User: The target is the Gag-pol polyprotein from Sesamum.

Target sequence: MLRMKEVYAVPDRHIRYAATKAFFGTKMAEGSSVQSYGVKMLSLVKTLEDLKAGLENDTYIDVILQSLPPSYDPFIVNYNMDGLEKSIHELFNMLVQYEATTTRAAVLVGESSTSKRKTREPDDGRGRRARERLS

Starting minibinder: SKYLEADVEYYRGELKDMAELVKKLLAIKSKREARKRGLKLLRRIYGINYSEAEYFYGEVLKMN

Folding the sequences together gives this model.
């Protein structure tokens, strides 16, 4: 029986389990703030990394994408077609810009239809633009 | 190995939650990649070695 004595204190195992469950189980509610969600998910990732229970970046990204509400399905499709690596921070920067585009489209339905205003695309330097990786 | 059986039974509630996580991994990764990540999760959560994690993973798959 070596389950809890080897490297970690017993309370740390429960914390590692809880943090992992929270990360995989957290979902973004439709219409909620991407920025707030990003803070929450990055905090969970930091907790996992501090506890030596971290995952690889591609797993973090894939779980985050699957946690997004249905209104983000077009973003997820485009992201997957891109095939480039992104940090979690860069992913959320892209999601913030996508949210702004979605909000802008909703406003245009309620505004004068000059149509000159374009939705901003995130830059596509995603493969090299790892600015601040938390993990 | 009888310690592993006892450990799995002791953690069965948590491991059922892990089964749902493994299900998510299988939906987004190949079977081989999901196994690799699932084993890593189990090793890091439970502080067990690779062989012990393989046993846990097998039991987790049975819970799905």
């Amino acid at each position: 029986m070596l389950r809890m004595k080897e490297v970690y204190a017993v309370p740390d195992r429960h914390i590692r389990y809880a943090a992992t469950k929270a990360f995989f189980g957290t979902k973004m509610a439709e219409g909620s703030s991407v920025q707030s969600y990003g803070v929450k998910m990055l905090s969970l990732v930091k907790t996992l990394e501090d506890l030596k229970a971290g995952l690889e970046n591609d797993t973090y990204i894939d779980v985050i994408l699957q946690s997004l509400p249905p209104s983000y399905d077009p973003f997820i499709v485009n992201y997957n077609m891109d095939g480039l690596e992104k940090s979690i921070h860069e992913l959320f920067n892209m999601l913030v810009q996508y949210e702004a585009t979605t909000t802008r489209a909703a406003v245009l339905v309620g505004e004068s239809s000059t149509s000159k205003r374009k939705t901003r695309e995130p830059d596509d330097g995603r493969g090299r633009r790892a600015r601040e990786r938390l993990s | 190995s009888k310690y592993l059986e006892a450990d799995v039974e002791y953690y069965r509630g948590e491991l059922k939650d892990m089964a749902e996580l493994v299900k998510k991994l299988l939906a987004i990764k190949s079977k081989r990649e999901a196994r690799k990540r699932g084993l890593k999760l189990l090793r890091r959560i439970y502080g067990i070695n690779y062989s012990e994690a393989e046993y846990f993973y097998g039991e987790v798959l049975k819970m799905n």

Reply: Every structure and binding outcome here is a computer prediction, with nothing measured.

User: What does I45Q do in the binder's second helix?

Reply: Predicted affinity decreases sharply. I45 rests against the target's Y17 and T20 and makes a backbone hydrogen bond to its R16. With glutamine, the binder cannot be reliably placed on the target. A polar amide is probably a poor substitute for a hydrophobic side chain beside that tyrosine ring. The starting design remains the baseline.

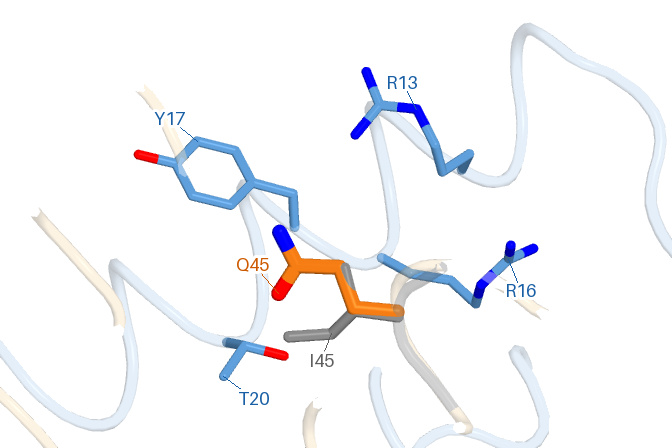
I45Q overlaid on the baseline pose, with the old side chain gray, the new one orange, and target residues R13, R16, Y17 and T20 blue. Throughout, dashed lines are the polar contacts of just the one model drawn; only those that persist from model to model count as bonds in the text.

User: What about K29L, in the loop after the first helix?

Reply: This design scores far below the baseline. K29 forms salt bridges with the target's D58 and D62, whereas leucine only grazes D62. Removing a positive charge beside these acidic residues likely accounts for the drop, and lysine stays.

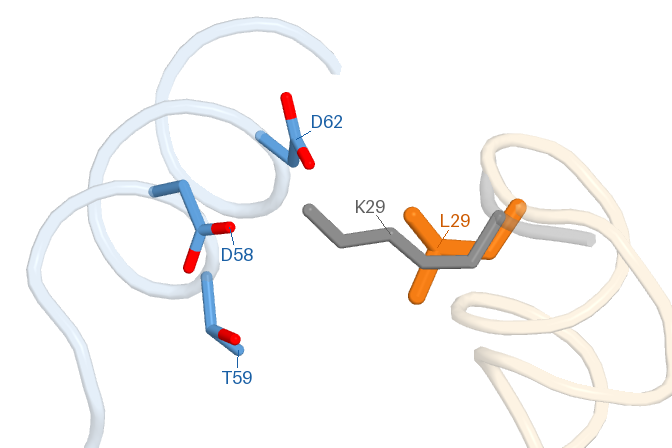
K29L beside target residues D58, T59 and D62.

User: How does L21I in the first helix fare?

Reply: It is predicted to boost binding and becomes the new baseline. Leucine and isoleucine both lie against the target's T20 and F24, so the contacts alone don't explain the gain. Isoleucine branches closer to the backbone and may fit this surface more snugly.

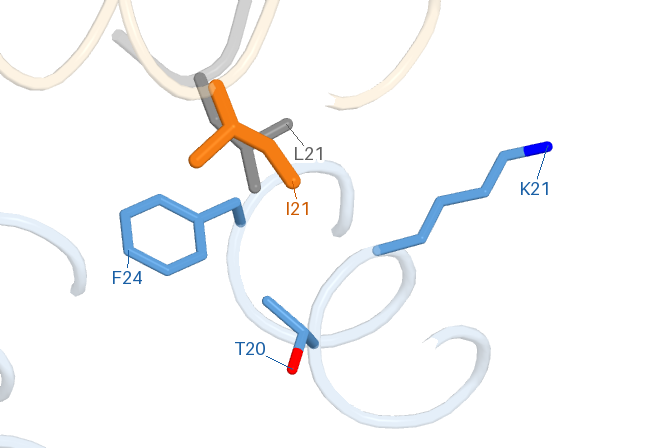
L21I with the target's T20, K21 and F24.

User: And Y11V, earlier in that helix?

Reply: The change is expected to reduce affinity greatly, so it is dropped. Y11 leans on the target's R13, and the valine design has no dependable bound arrangement. An aromatic ring offers arginine a broad face, which a short valine presumably cannot supply.

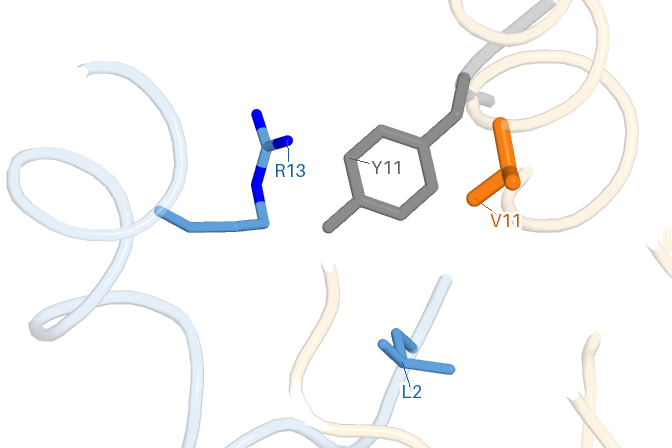
Y11V superimposed on the baseline pose near target residues L2 and R13.

User: What happens with E14L, one turn along?

Reply: The binder is predicted to bind much worse. E14 makes a salt bridge with the target's R13 and touches its Y17, while leucine holds no lasting contact. The binder's Y11 also loses target R13, and its D17 loses a salt bridge to target K21. The glutamate seems to help seat this whole stretch of helix, and it is retained.

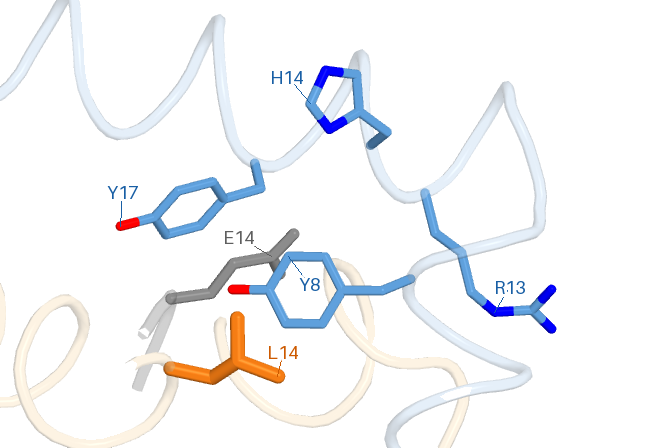
E14L among the target's Y8, R13, H14 and Y17.

User: How does L41A in the second helix compare?

Reply: It scores far below the baseline. L41 nestles against the target's F24 and L55, and with alanine no convincing complex emerges. A lone methyl group probably leaves a gap at this hydrophobic patch.

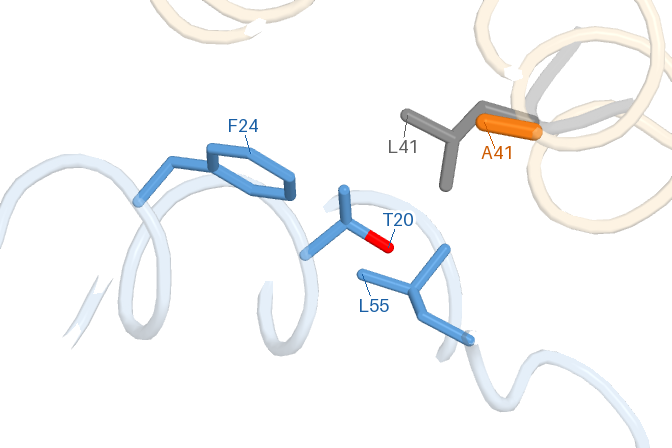
L41A placed on the baseline pose, with target residues T20, F24 and L55.

User: And L41R at the same position?

Reply: Predicted affinity again decreases steeply, and the binder's placement is uncertain. Arginine has ample length but would bring a charge to the target's F24 and L55. Taken with alanine, this suggests the site needs both bulk and nonpolar character. L41 stays.

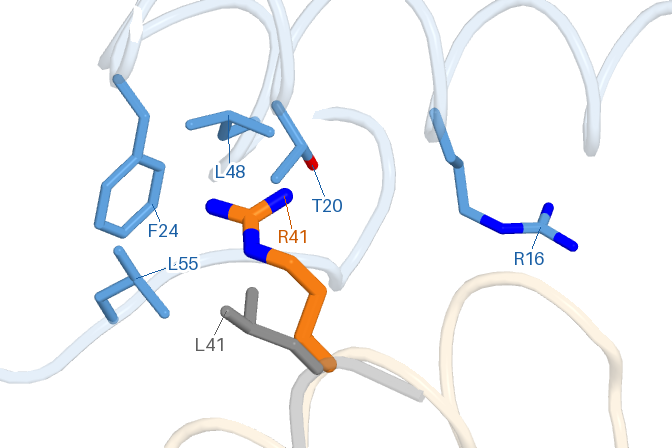
L41R set onto the baseline pose amid the target's R16, T20, F24, L48 and L55.

User: What does E14P do in the first helix?

Reply: It is predicted to diminish binding severely, leaving no trustworthy bound structure. Like leucine, proline cannot replace the glutamate's salt bridge to target R13. It also lacks the backbone amide hydrogen that a helix relies on, so it may distort the binder as well. The baseline keeps E14.

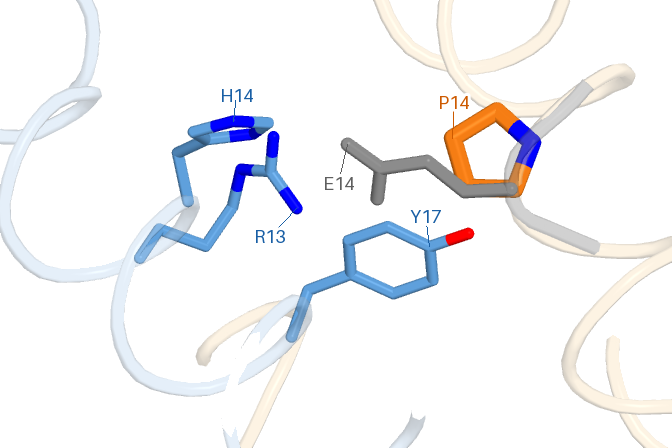
E14P overlaid on the baseline pose beside target residues R13, H14 and Y17.

User: What about I28T, at the end of that helix?

Reply: Predicted affinity is essentially unchanged. I28 sits against the target's D62 and Q66. Threonine keeps both contacts and adds a hydrogen bond to D62, while the binder's I45 loses its backbone hydrogen bond to target R16. This polar part of the target appears to accept either side chain, and the baseline retains isoleucine.

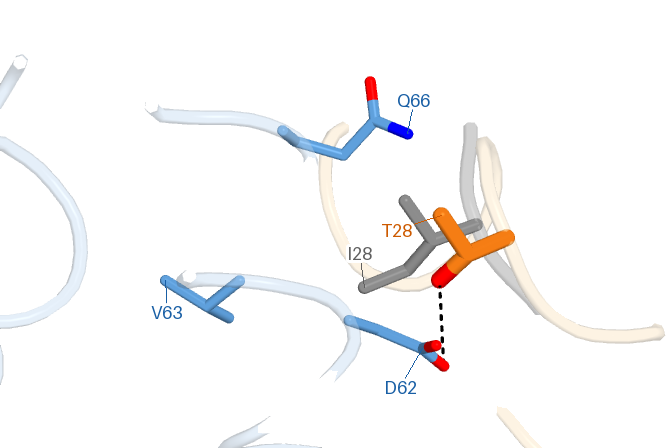
I28T next to the target's D62, V63 and Q66.

User: How does Y46T in the second helix turn out?

Reply: This design is predicted to bind far worse and is set aside. Y46 lies against the target's R13, and the threonine design cannot be positioned with any certainty. As at binder position 11, a small side chain probably cannot cover the arginine the way a ring does.

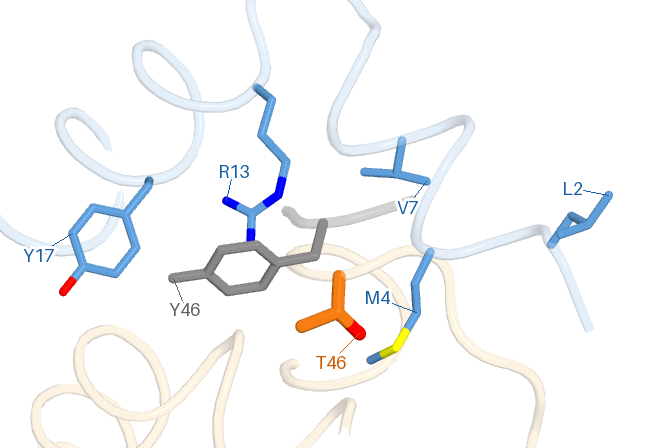
Y46T with target residues L2, M4, V7, R13 and Y17.

User: And R44F, in the same helix?

Reply: Predicted affinity increases, and F44 joins I21 in the baseline. R44 touches the target's A53 and hydrogen-bonds to the backbone of its G54. Phenylalanine gives up that bond, keeps a backbone hydrogen bond to target R16, and settles among the target's R16, L48, L51, K52 and A53. The ring likely fills a hydrophobic recess formed by the leucines and the nonpolar stems of the charged residues. Nearby, the binder's K40 now contacts target G54 and bonds to its backbone, and the binder's L41 reaches target T20.

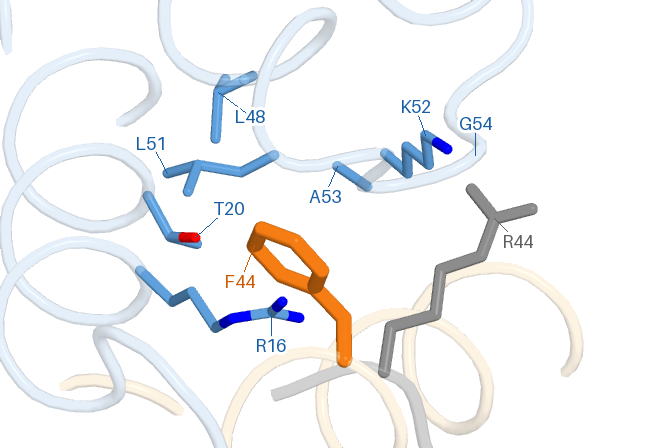
R44F surrounded by the target's R16, T20, L48, L51, K52, A53 and G54.

User: What does I45V do next door?

Reply: It scores about level with the baseline, which keeps I45. Valine meets the target's Y17 and T20 just as isoleucine does. The binder's M18 gains contact with target T20, while its L25, K40 and L41 lose their packing against target F24, G54 and T20, respectively. Given the glutamine result, staying hydrophobic seems to matter more here than exact size.

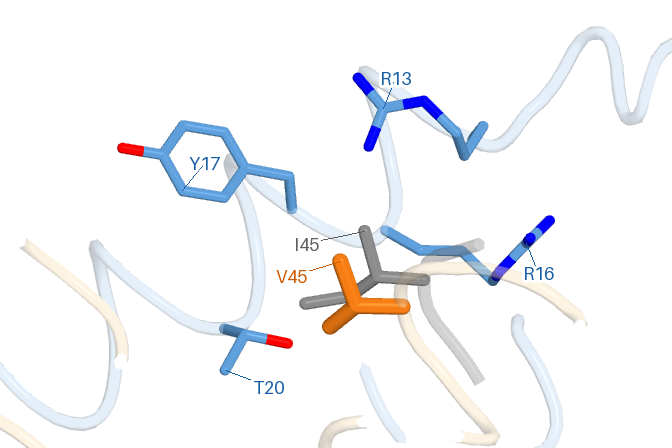
I45V alongside target residues R13, R16, Y17 and T20.

User: How about Y11W in the first helix?

Reply: Expected affinity holds steady, and the change is not carried forward. In this baseline Y11 touches the target's V7 and R13, and tryptophan keeps only R13. Since tryptophan is tolerated and valine is not, a large aromatic face against the arginine is probably what counts.

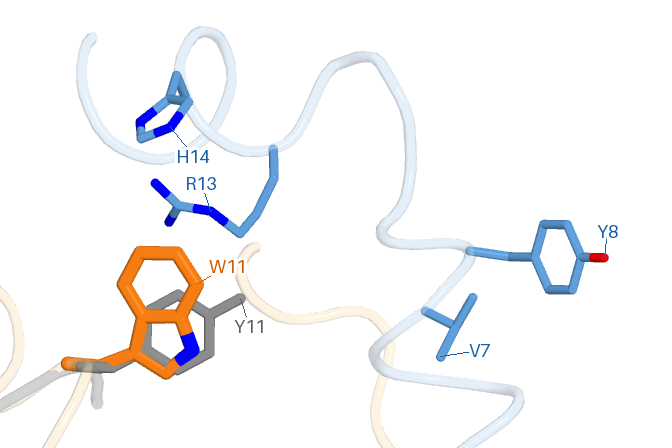
Y11W near the target's V7, Y8, R13 and H14.

User: What happens with E52D, in the third helix?

Reply: The design is predicted to bind about equally well. E52 forms a salt bridge with the target's R3 but also sits near its negatively charged E6. The shorter aspartate pairs with target K5 instead, apparently an even trade.

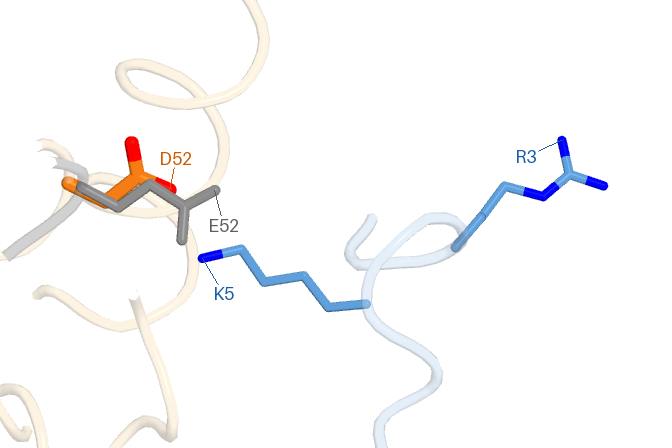
E52D with target residues R3 and K5.

User: And E52Q?

Reply: It too scores on a par with the baseline. Neutral glutamine has no persistent contact with the target. Losing the attraction to target R3 may be offset by relief from repulsion by target E6, or the position may simply contribute little. E52 remains.

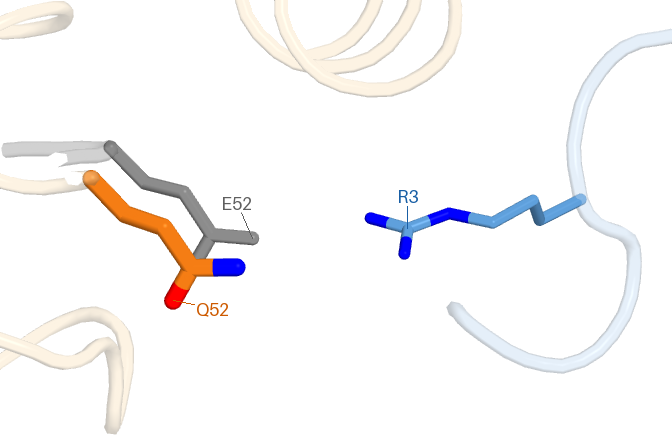
E52Q shown with the target's R3.

User: What does Y10K do in the first helix?

Reply: Predicted affinity hardly moves. Y10 rests on the target's M4, whereas lysine finds no regular partner, and the binder's L41 slips away from target T20. Unlike its neighbor at position 11, this ring appears dispensable, though the baseline keeps it.

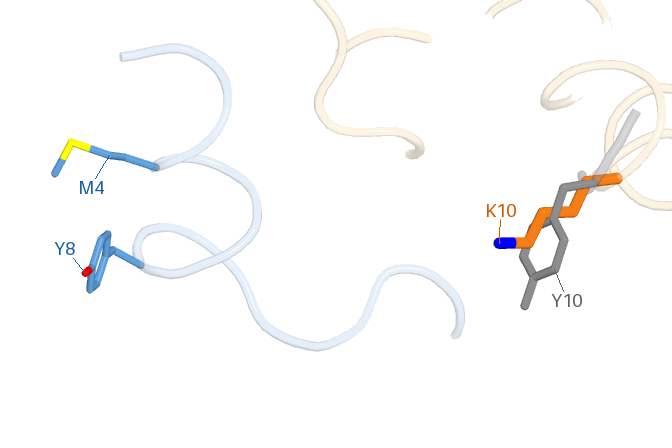
Y10K beside target residues M4 and Y8.

User: How does I21E compare, further along that helix?

Reply: It is expected to reduce affinity drastically. I21 presses against the target's T20 and F24, and glutamate yields no credible docked structure. Burying a carboxylate against phenylalanine is likely costly, which fits with leucine and isoleucine both being accepted here. I21 stays.

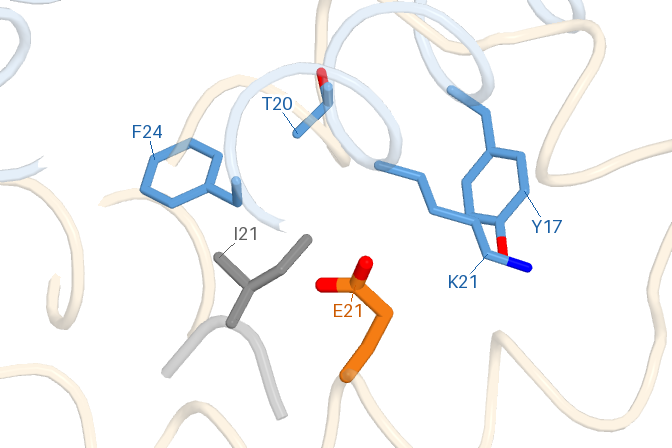
I21E superimposed on the baseline pose, with the target's Y17, T20, K21 and F24.

User: What about Y3V, near the binder's N-terminus?

Reply: Predicted binding is much the same, so the baseline stands. Y3 lies over the target's L2 and R3, while valine only brushes its M1 and R3. Packing against this end of the target chain seems to add little.

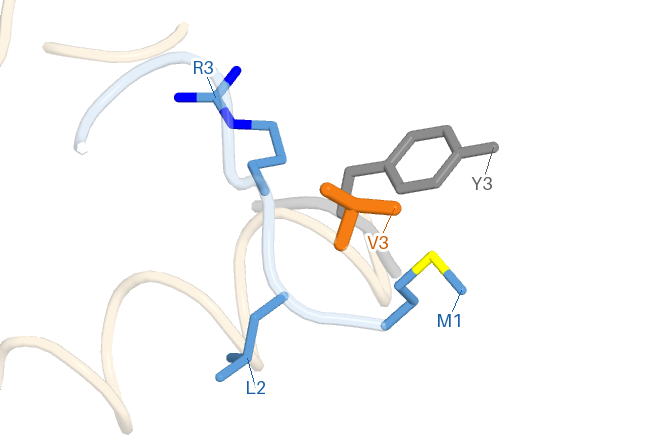
Y3V next to target residues M1, L2 and R3.

User: And R37S in the second helix?

Reply: This design scores roughly even with the baseline and is not adopted. R37 makes salt bridges to the target's E56 and D58 and a hydrogen bond to its T59, which serine scarcely reaches. The binder's K29 also exchanges its salt bridges with target D58 and D62 for a hydrogen bond to T59, and its L41 loses target T20. The contacts don't explain why these losses cost so little. They also suggest that the K29L penalty may involve losing a polar, positive side chain in this region more than losing particular salt bridges.

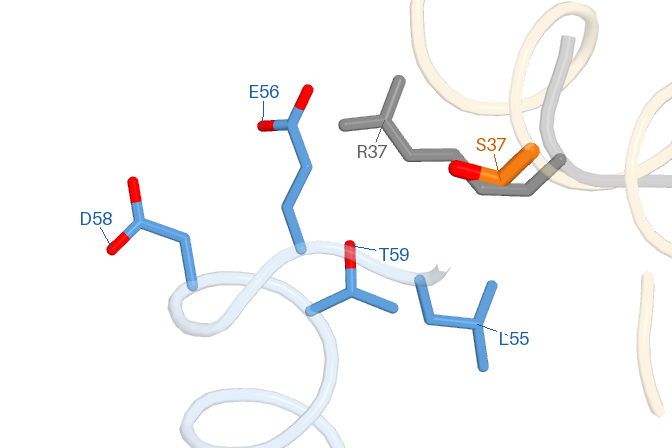
R37S among the target's L55, E56, D58 and T59.

User: Which design ranks best overall, and what does this target want from a binder?

Reply: The best design carries L21I and R44F. It scores far above the start, and its interface is predicted with confidence.

Its sequence is: SKYLEADVEYYRGELKDMAEIVKKLLAIKSKREARKRGLKLLRFIYGINYSEAEYFYGEVLKMN

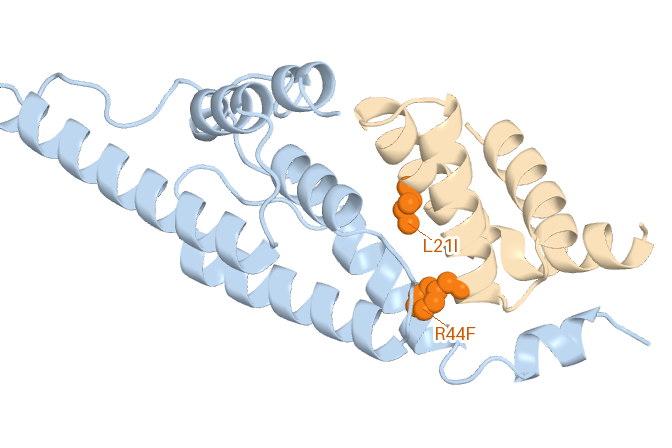
The whole final complex, with the target pale blue, the binder pale orange, and the changed side chains I21 and F44 as orange spheres.

The predictions favor a hydrophobic center. Binder position 21 does best with isoleucine against the target's T20 and F24, and position 41 with leucine against its F24 and L55. Position 45 takes isoleucine or valine beside target Y17 and T20, and position 44 prefers phenylalanine to arginine near target L48 and L51.

Around the target's R13, they favor glutamate at binder position 14, tyrosine or tryptophan at 11, and tyrosine at 46. Near the target's acidic D58 and D62, they favor lysine at binder position 29. Binder positions 3, 10, 28, 37 and 52 tolerate the changes tried, at least one at a time.

The changes to avoid, for predicted affinity, are putting polar or charged groups into the hydrophobic center, cutting the binder's L41, Y11 or Y46 down to small side chains, replacing its E14 or K29 with leucine, and placing proline at position 14 in the first helix.